Student: Which surface of the target does this antibody cover? The target is a DUF1659 domain-containing protein from Desulfosporosinus acididurans, and the binder is an Fv, one heavy and one light variable domain.
Target: MPVVASAKDSVMVVTYQIGLTEQGSPKLSQRSFPNIKSTSSDQDVYDVAAALYSLQDYPLISVRRDNRVDLTP
Starting binder: VH: QVQLVQSGAEVKKPGSSVKVSCKASGGSGKLVVYGWVRQAPGQGLEWVGSVLQVIGFANYARKFQGRVTITADKSSNIAYMELTSLRFEDTAVYYCARHVLYPKGGGGSSSNHDMDVWGQGTTVTVSS VL: QSALTQPPSASGSPGQSVTISCTGTYNDEGYLKYVSWYQQHAGKVPKLMIFESSKRPSGVPDRFSGSKSGNTASLTVSGLQAEDEADYYCSSKTVGDIEDVFGGGTKLTVL

Modelled complex:
């Protein structure tokens, strides 16, 4: 029986800079936003993250999308 | 100008559930947020939760975590709030509100901030 | 839940200025905290008066002004008029949380 892939909700993970370490390296923090609709485009996910962090004191460093897929026969 | 119309008043028994709808007509913007705020008789405003329509992410006040679900359907422009395990203290007017996140607003422009448009409210009464 | 503290009441005579404070703004992981102010007349839906701590939506008179310093936000109503009699709520909105936390409200009475 060929398997069927079912996309599940994804997680948007935002990394931002909260300062510098004592050695001058960037000090980073992350925030996860679960239950992202699998049908949402990557562009929409990025645009949301950019909008949410455009008024933050901390520079946005990266946006990652962790996708999940169930495989069933 | 966007307008929000909510579903009608509900009378519910303790332990049951209620689902309130909020239909948006008009309005523009891509990154739409729907918020739900309640007000018990003689009390102040209390945030229940919000949802980002385009990606489906919802966030809830801690006291409602586990018994509230907030969703939004982009195709119909309807947002929903479902509250389960109702108690007498859940008796309140439930408002939906809408605003748009602006990814490149540049802080200084106010012309694109059609924020906090409110529905007329939905009275939910929990009584035995 | 962070608490926002407002005085339960405030009053002034017509033409005077009144300032309502909102203290204990939400502060989480260095997110920039924005304070909004809402006006609610008895039996009416709330109306946004101030957003981003000091900005007025279109249609709000300029006698309503907002400011924020440290953990205290202020709404000032100058040239007080009878129709300003209402309840006023502050809220903090964290951009990363899509979250509003409301203060307990201040009943403004025009004497």
């Amino acid at each position: 029986m060929p398997v069927v892939a079912s996309a599940k909700d994804s997680v948007m993970v935002v990394t931002y800079q909260i300062g510098l370490t004592e050695q001058g390296s960037p000090k980073l923090s992350q925030r996860s936003f679960p239950n992202i609709k699998s049908t949402s485009s990557d562009q929409d996910v990025y645009d949301v993250a950019a909008a949410l962090y455009s008024l933050q004191d901390y520079p946005l460093i990266s946006v990652r999308r962790d996708n999940r897929v169930d495989l069933t026969p | 100008q966007v307008q929000l119309v909510q579903s009608g008043a509900e009378v519910k028994k303790p332990g049951s559930s209620v689902k309130v709808s909020c239909k948006a007509s008009g309005g523009s913007g891509k990154l739409v947020v729907y918020g739900w705020v309640r007000q018990a008789p003689g009390q102040g405003l209390e945030w229940v939760g919000s949802v980002l329509q385009v990606i489906g992410f919802a966030n809830y006040a801690r006291k409602f975590q586990g018994r509230v679900t907030i969703t939004a359907d982009k195709s119909s422009n309807i947002a929903y709030m479902e509250l389960t395990s109702l108690r007498f203290e859940d008796t309140a007017v439930y408002y939906c509100a809408r605003h748009v996140l602006y990814p490149k607003g540049g802080g200084g422009s106010s012309s694109n901030h059609d924020m906090d448009v409110w529905g007329q409210g939905t009275t939910v009464t929990v009584s035995s | 839940q962070s608490a926002l503290t407002q005085p339960p009441s405030a009053s002034g005579s017509p033409g005077q200025s009144v300032t309502i404070s909102c203290t204990g703004t939400y502060n989480d992981e260095g997110y920039l905290k924005y304070v909004s102010w809402y006006q609610q007349h008895a039996g009416k839906v709330p109306k946004l008066m101030i957003f981003e701590s000091s900005k007025r939506p279109s249609g709000v008179p300029d006698r309503f002004s907002g400011s924020k310093s440290g953990n205290t936000a202020s709404l000032t109503v100058s040239g007080l008029q009878a129709e300003d009699e209402a309840d006023y709520y502050c809220s903090s909105k964290t951009v990363g949380d899509i979250e509003d936390v409301f203060g307990g409200g201040t009943k403004l009475t025009v004497l």

Tutor: It covers one face of a helix, D44 to L55 on the target, plus the neighbouring loop P34 to K37, S40, and strand residues such as R31 and F33. The face is mostly greasy (I36, V45, V48, A51, L52, L55), with acidic D44 and D47 along it and basic R31 and K37 nearby. The heavy chain covers most of it, and the light chain sits near L55. Residues are numbered straight along each chain. Structures and outcomes alike are computed, not measured, so real binding could behave differently.

Student: Start with light Y34R + light E52H. Y34, in CDR-L1, rests on target L55 and its side chain hydrogen-bonds to that residue's backbone. E52, in CDR-L2, only grazes L55. Is the double mutant an improvement?

Tutor: No; predicted binding is neither better nor worse, so the starting design stays the running best. R34 still rests on L55 but loses the hydrogen bond, and H52 grazes L55 as E52 did. Elsewhere, heavy A72 loses its backbone hydrogen bond to target K37, while heavy P103 settles on D47. Arginine's long side chain can still cover L55, which may be why little changes.

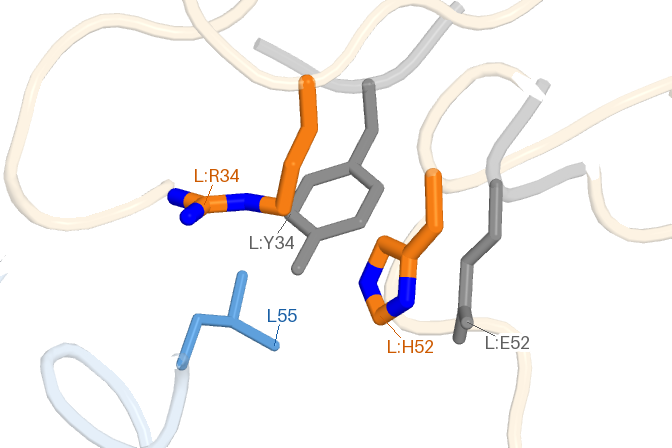
Light Y34R + light E52H near target L55, with the old side chains gray, the new ones orange and the target's residues blue. Each close-up shows one of several predicted models, with close polar atoms joined by dashes; only those that persist from model to model count as bonds in the text.

Student: Now heavy L101D + light L32Y. L101, in CDR-H3, lies against A51 and L52 of the target helix; L32, in CDR-L1, has no steady contact. Does this pair raise, lower or preserve binding?

Tutor: It lowers it, by a wide margin in the predictions, and the running best is unchanged. D101 has no steady contact with the target, and Y32 finds none either. Heavy L31 also lets go of D47, and light Y34 loses its bond to L55. A charged aspartate is probably a poor match for greasy A51 and L52, though the two swaps were not separated.

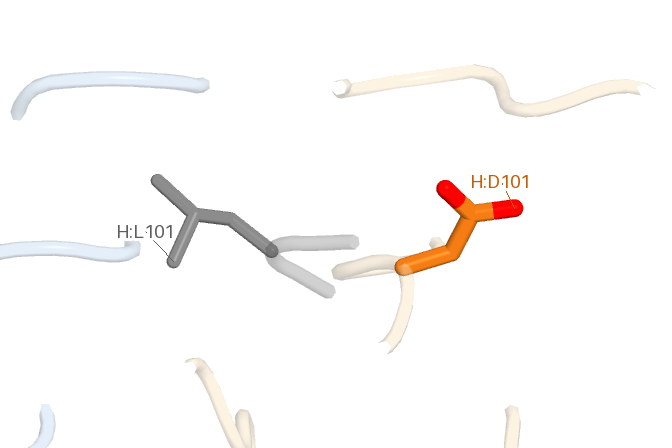
Heavy L101D, with the old binder laid onto the new pose and no target residue close enough to be drawn.

Student: Try heavy F57W alone. F57 is in CDR-H2, against target F33, P34 and I36. Would this leave binding unaffected?

Tutor: Yes, essentially unaffected, by prediction, and the running best stays put. W57 touches the same three residues. Both side chains are large, greasy aromatics, so this is probably an exchange of like for like.

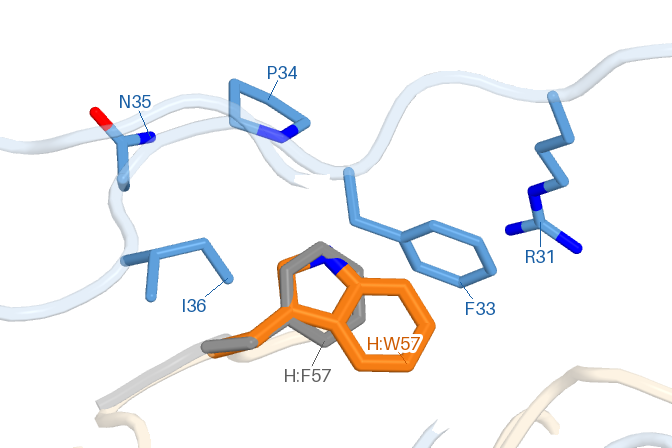
Heavy F57W beside target R31, F33, P34, N35 and I36.

Student: Next, heavy L31F + heavy Y102N. L31, in CDR-H1, sits on target D47 and V48, while Y102, in CDR-H3, skirts A51 and S54. Does this mutant outperform the running best?

Tutor: No, it is predicted to underperform, plainly though not drastically, so it is not carried forward. F31 keeps D47 and V48 and adds D44; N102 still only skirts A51 and S54. But heavy I55 loses its contact with D44, heavy A72 its bond to K37, and light Y34 its bond to L55. Phenylalanine's extra size may disturb the neighbours, but Y102N could share the blame.

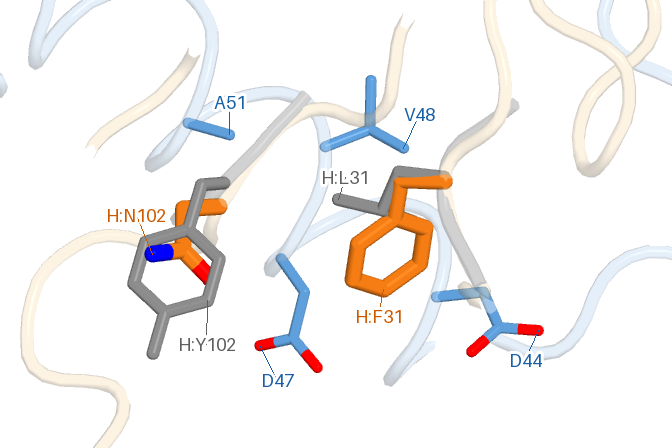
Heavy L31F + heavy Y102N beside target D44, D47, V48 and A51.

Student: What about heavy P103L? P103 is in CDR-H3, close to target D47, A50, A51 and S54 without settling on any. Would the mutant bind better or worse?

Tutor: Neither; it should be similar, and the running best holds. L103 does settle on D47, A50 and A51, but heavy A72 loses its backbone bond to K37. Leucine's larger greasy side chain probably accounts for the new contacts, yet they bring no predicted gain.

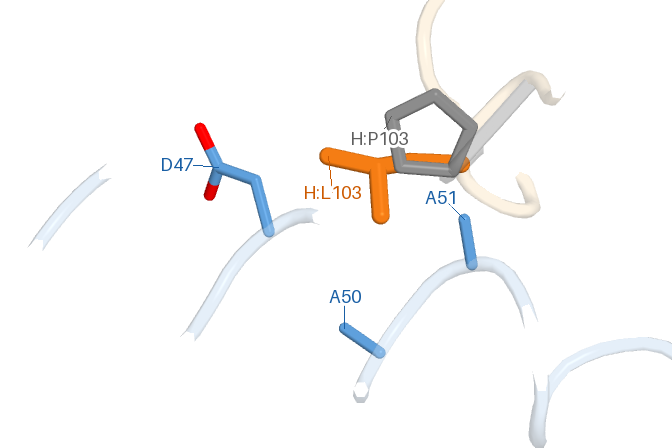
Heavy P103L beside target D47, A50 and A51.

Student: Back to CDR-H1 with heavy L31I, which changes the side chain's shape but not its size. L31 rests on target D47 and V48. Is it an improvement?

Tutor: Yes, a predicted improvement, and this mutant becomes the running best. I31 rests on the same two residues, D47 and V48, so the contacts do not explain the gain.

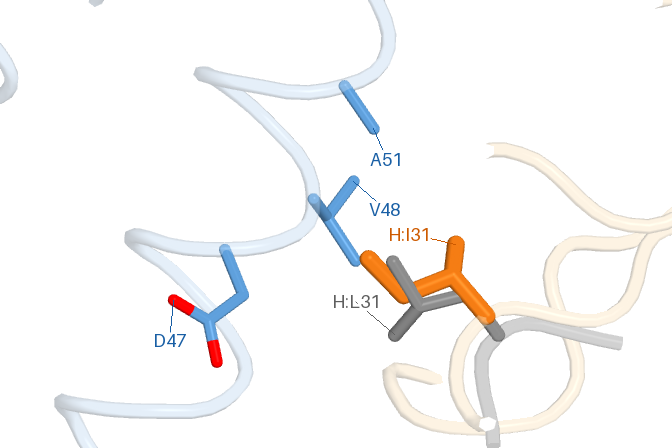
Heavy L31I beside target D47, V48 and A51.

Student: With I31 in place, consider heavy G56Y + heavy Y102F. G56 is in CDR-H2, near target N35 and K37 but hardly touching them. Y102 still skirts A51 and S54. Does the pair raise or lower binding?

Tutor: It lowers it, and the predicted drop is large; the L31I mutant remains the running best. Y56 now lies on K37, but heavy V54 loses its backbone hydrogen bond to target S40. F102 stays at the edge, as Y102 did. Tyrosine puts a lot of bulk where glycine had none, which may disturb the loop, but the pair cannot prove it.

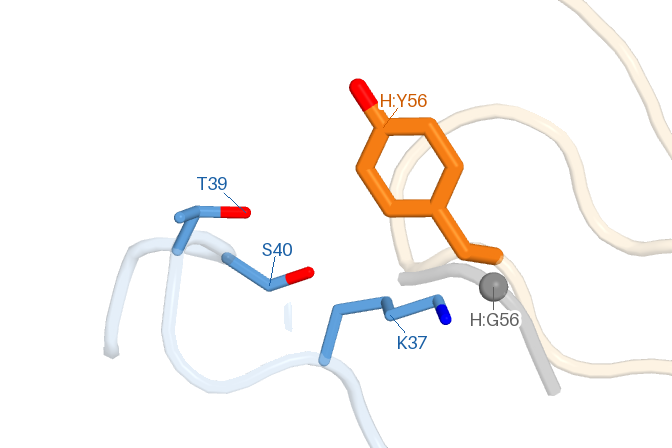
Heavy G56Y beside target K37, T39 and S40.

Student: Here is heavy G56L + light D97Y. G56 is the same CDR-H2 glycine, and D97, in CDR-L3, is near target R31 and L52. Would binding be unaffected?

Tutor: No, binding would drop, and far, according to the predictions; the running best stands. Yet contacts are gained. L56 lies on K37. Y97 reaches L52, L55 and Q56, and its side chain hydrogen-bonds to the backbone of L55 and Q56. Heavy K30 touches D44, while light V95 loses Y58. Losing D97's negative charge near positive R31 may hurt, but G56L could equally be at fault.

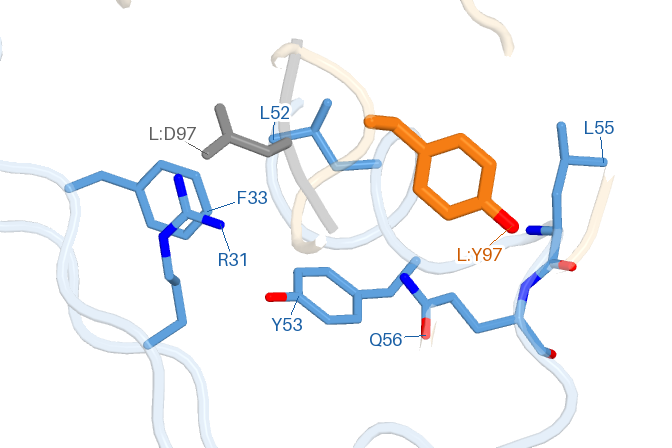
Light D97Y beside target R31, F33, L52, Y53, L55 and Q56.

Student: And heavy G56V + heavy Y102I, a smaller side chain at 56 with a greasy one at 102? The old residues sit as before, G56 by N35 and K37, Y102 by A51 and S54. Does it outperform the running best?

Tutor: No, it is predicted to underperform badly, so nothing is carried forward. V56 rests on K37, and I102 stays at the fringe of A51 and S54. Two backbone links vanish: V54's to S40, and the one between heavy I55 and K37. Added bulk at 56 may again be the trouble. Three different side chains there have now come with large predicted losses, but always beside a second swap.

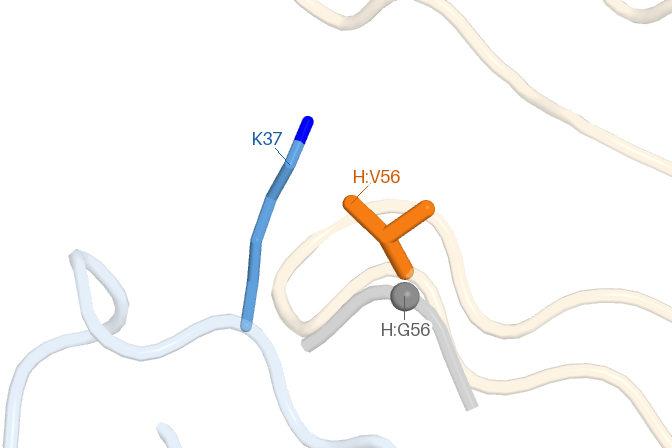
Heavy G56V beside target K37.

Student: Then look at the neighbour, with heavy I55Y on its own. I55, in CDR-H2, touches target I36, S40, D44, V45 and V48 and pairs backbone to backbone with K37. Would the binder do better or worse?

Tutor: Worse, and by a lot, in the predictions; the running best is kept. Y55 holds I36, S40 and V48, touches K37 and hydrogen-bonds to S40, but loses D44, V45 and the backbone pairing. Nearby, heavy L52 leaves V48, and V54 loses both S40 and D44. New contacts from heavy I31 to A51, N59 to R31 and P103 to D47 don't make up for it. Tyrosine is probably too big and too polar for this greasy spot.

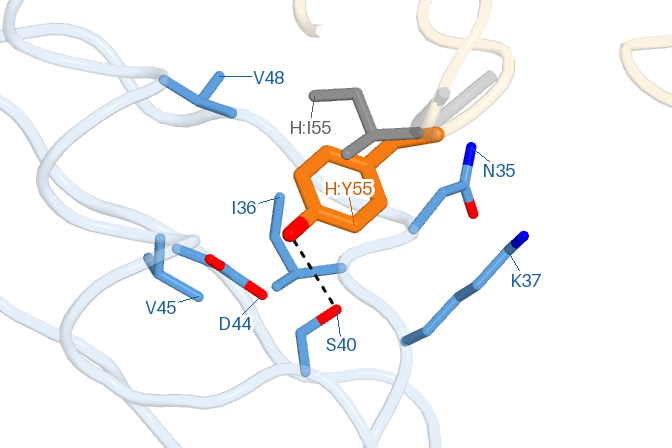
Heavy I55Y, with the old binder laid onto the new pose, beside target N35, I36, K37, S40, D44, V45 and V48.

Student: What if the same position takes a charge, as in heavy I55K + light Y34E? I55 has the contacts just described, and light Y34 rests on L55. Is that an improvement?

Tutor: No, a regression, and a large one by prediction, so the running best is unchanged. The model cannot place K55 or E34 reliably, so their new contacts can't be read. A charged lysine is likely to suit I36, V45 and V48 poorly, but E34 may contribute to the loss.

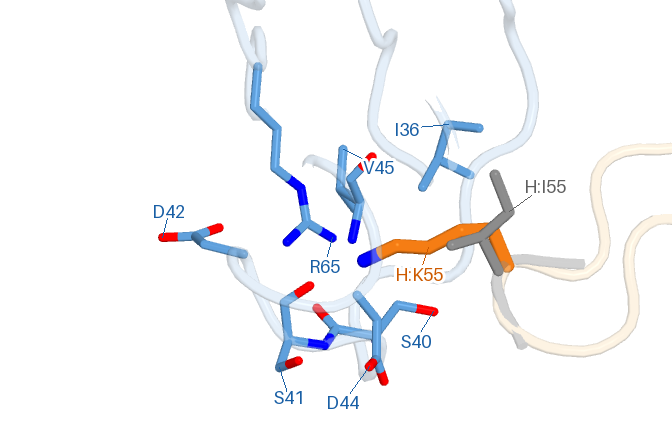
Heavy I55K, laid onto the earlier design's pose, beside target I36, S40, S41, D42, D44, V45 and R65.

Student: Return to CDR-H1 with heavy I31V + heavy P103N. I31 sits on target D47 and V48; P103, in CDR-H3, hovers near D47, A50, A51 and S54. Does that raise, lower or preserve binding?

Tutor: It preserves it, as far as the predictions go, and the running best stays. V31 keeps D47 and V48 and adds A51, while N103 settles on A50. Heavy N112 gains L55, and light V95 trades Y58 for Q56. Valine is greasy and branched like isoleucine, which probably helps it stand in.

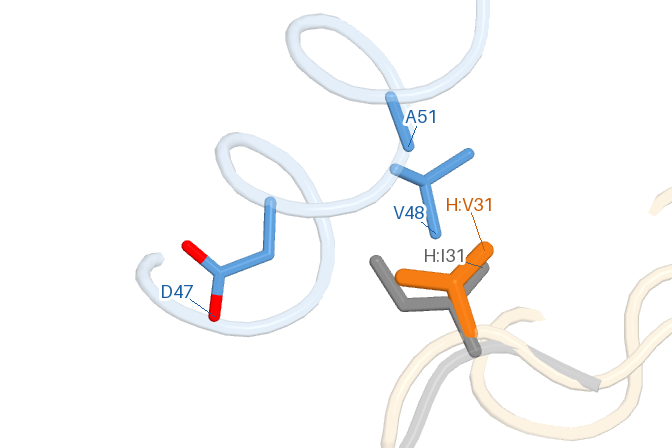
Heavy I31V beside target D47, V48 and A51.

Student: Now heavy L52I + light Y34F. Heavy L52, in CDR-H2, rests on target V48, and light Y34 on L55. Would binding be unaffected?

Tutor: Yes, essentially unaffected in the predictions, so the running best does not change. Heavy I52 keeps V48 and adds the target's own L52; light F34 keeps L55 and adds Q56. Both swaps exchange side chains of similar size and greasy character, a likely reason for the tie.

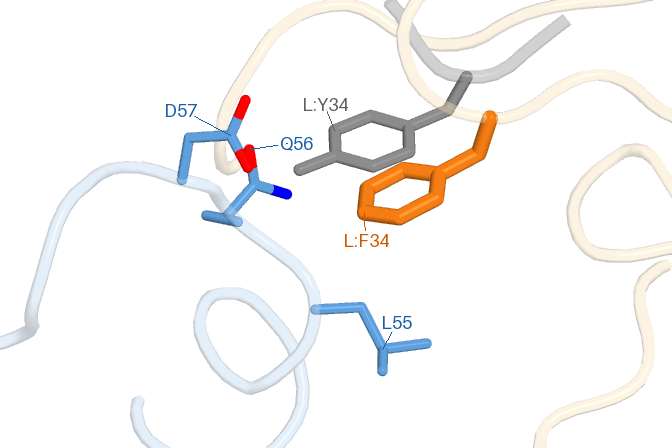
Light Y34F beside target L55, Q56 and D57.

Student: Heavy I55S puts a small polar side chain in the CDR-H2 spot that faces I36, S40, D44, V45 and V48. Does it outperform the running best?

Tutor: No, it is predicted to underperform by a wide margin, and it is dropped. S55 has no reliable placement, so its contacts can't be described. Serine is probably too small and too polar to replace isoleucine's greasy contacts.

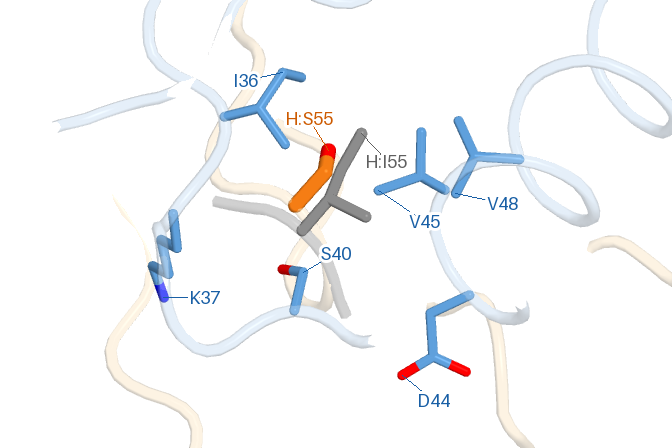
Heavy I55S beside target I36, K37, S40, D44, V45 and V48.

Student: Suppose 55 stays greasy, in heavy V54I + heavy I55F. V54, also in CDR-H2, makes a backbone hydrogen bond to S40 and touches D44; I55 has its usual neighbours and its pairing with K37. Better or worse?

Tutor: Worse, and far worse by prediction; the running best survives. F55 keeps I36, S40, D44, V45 and V48 but loses the backbone pairing with K37. I54 keeps D44 but loses the bond to S40. Heavy F57 also lets go of P34, and L101 of L52, while K30 and P103 pick up D47. Both new side chains are larger, and that extra size may be what costs the backbone bonds, though the swaps were not tested apart.

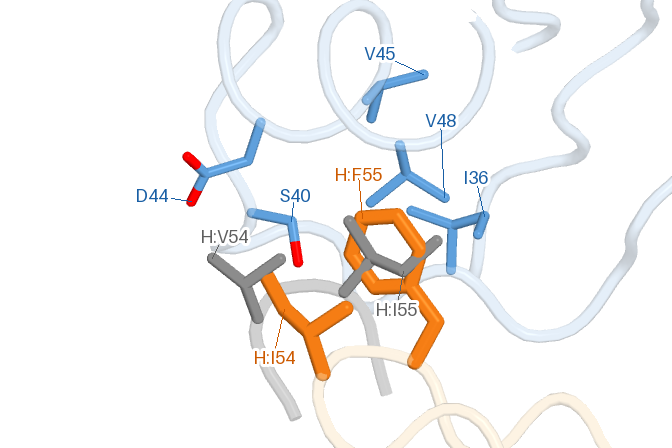
Heavy I55F + heavy V54I beside target I36, S40, D44, V45 and V48.

Student: Consider heavy F57W again, now with light G96L. F57 currently rests on target F33 and P34. G96, in CDR-L3, lies near R31, F33, L52 and Y53 with no side chain to offer them. Is the double mutant an improvement?

Tutor: Yes, a predicted improvement, and it becomes the running best. W57 touches F33, P34 and I36, while L96 settles on F33, L52, Y53 and Q56. Heavy P103 gains A51, heavy K104 a backbone bond to S54, and light L32 touches Q56; light Y34 and V95 give up L55 and Y58. Leucine offers a greasy surface that glycine lacks, which may help. F57W alone made no difference earlier, but G96L was never tried alone, so the credit stays shared.

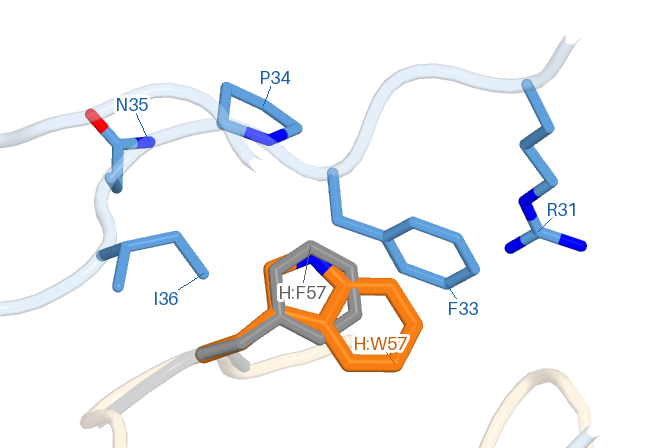
Heavy F57W beside target R31, F33, P34, N35 and I36.

Student: So which design comes out on top?

Tutor: This one, carrying heavy L31I, heavy F57W and light G96L. It is predicted to bind better than the starting design.
Final binder: VH: QVQLVQSGAEVKKPGSSVKVSCKASGGSGKIVVYGWVRQAPGQGLEWVGSVLQVIGWANYARKFQGRVTITADKSSNIAYMELTSLRFEDTAVYYCARHVLYPKGGGGSSSNHDMDVWGQGTTVTVSS VL: QSALTQPPSASGSPGQSVTISCTGTYNDEGYLKYVSWYQQHAGKVPKLMIFESSKRPSGVPDRFSGSKSGNTASLTVSGLQAEDEADYYCSSKTVLDIEDVFGGGTKLTVL

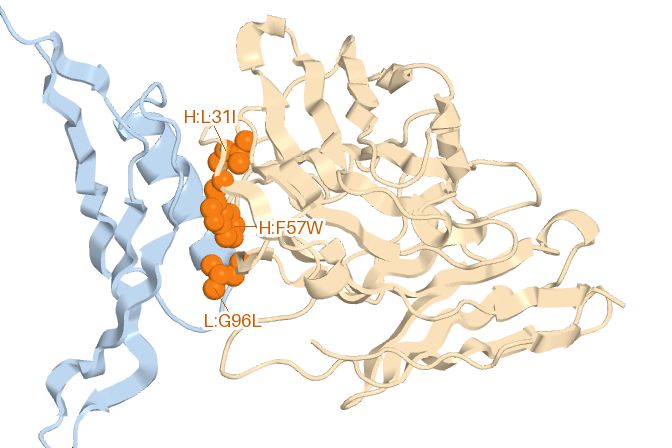
The whole final complex, target pale blue and binder pale orange, with the side chains that differ from the start as orange spheres.

Student: What does this target want from a binder, then?

Tutor: The predictions favor a greasy heavy-chain core with its backbone bonds intact. Heavy 55 matters most: keep isoleucine against I36, V45 and V48, paired with K37. Tyrosine and serine each lose badly alone, and lysine and phenylalanine lose in pairs. Leave heavy 56 as glycine, since every larger side chain there came with a large loss, though never alone.

At heavy 31, facing D47 and V48, favor isoleucine; valine looks equivalent, while phenylalanine came with a loss, paired with Y102N. Heavy 57 wants a large aromatic against F33 and P34. Heavy 52 accepts leucine or isoleucine on V48. Avoid a negative charge at heavy 101, near A51 and L52, with the caution that L101D was tested in a pair.

On the light chain, leucine at 96 looks promising over F33, L52 and Y53. Keeping D97 is sensible, as it forms a salt bridge with R31 in the final model. Light 34 and heavy 103 seem forgiving, although glutamate at 34 appeared in a losing pair. Finally, more contacts did not reliably mean better predicted binding, so judge a swap also by what its neighbours lose.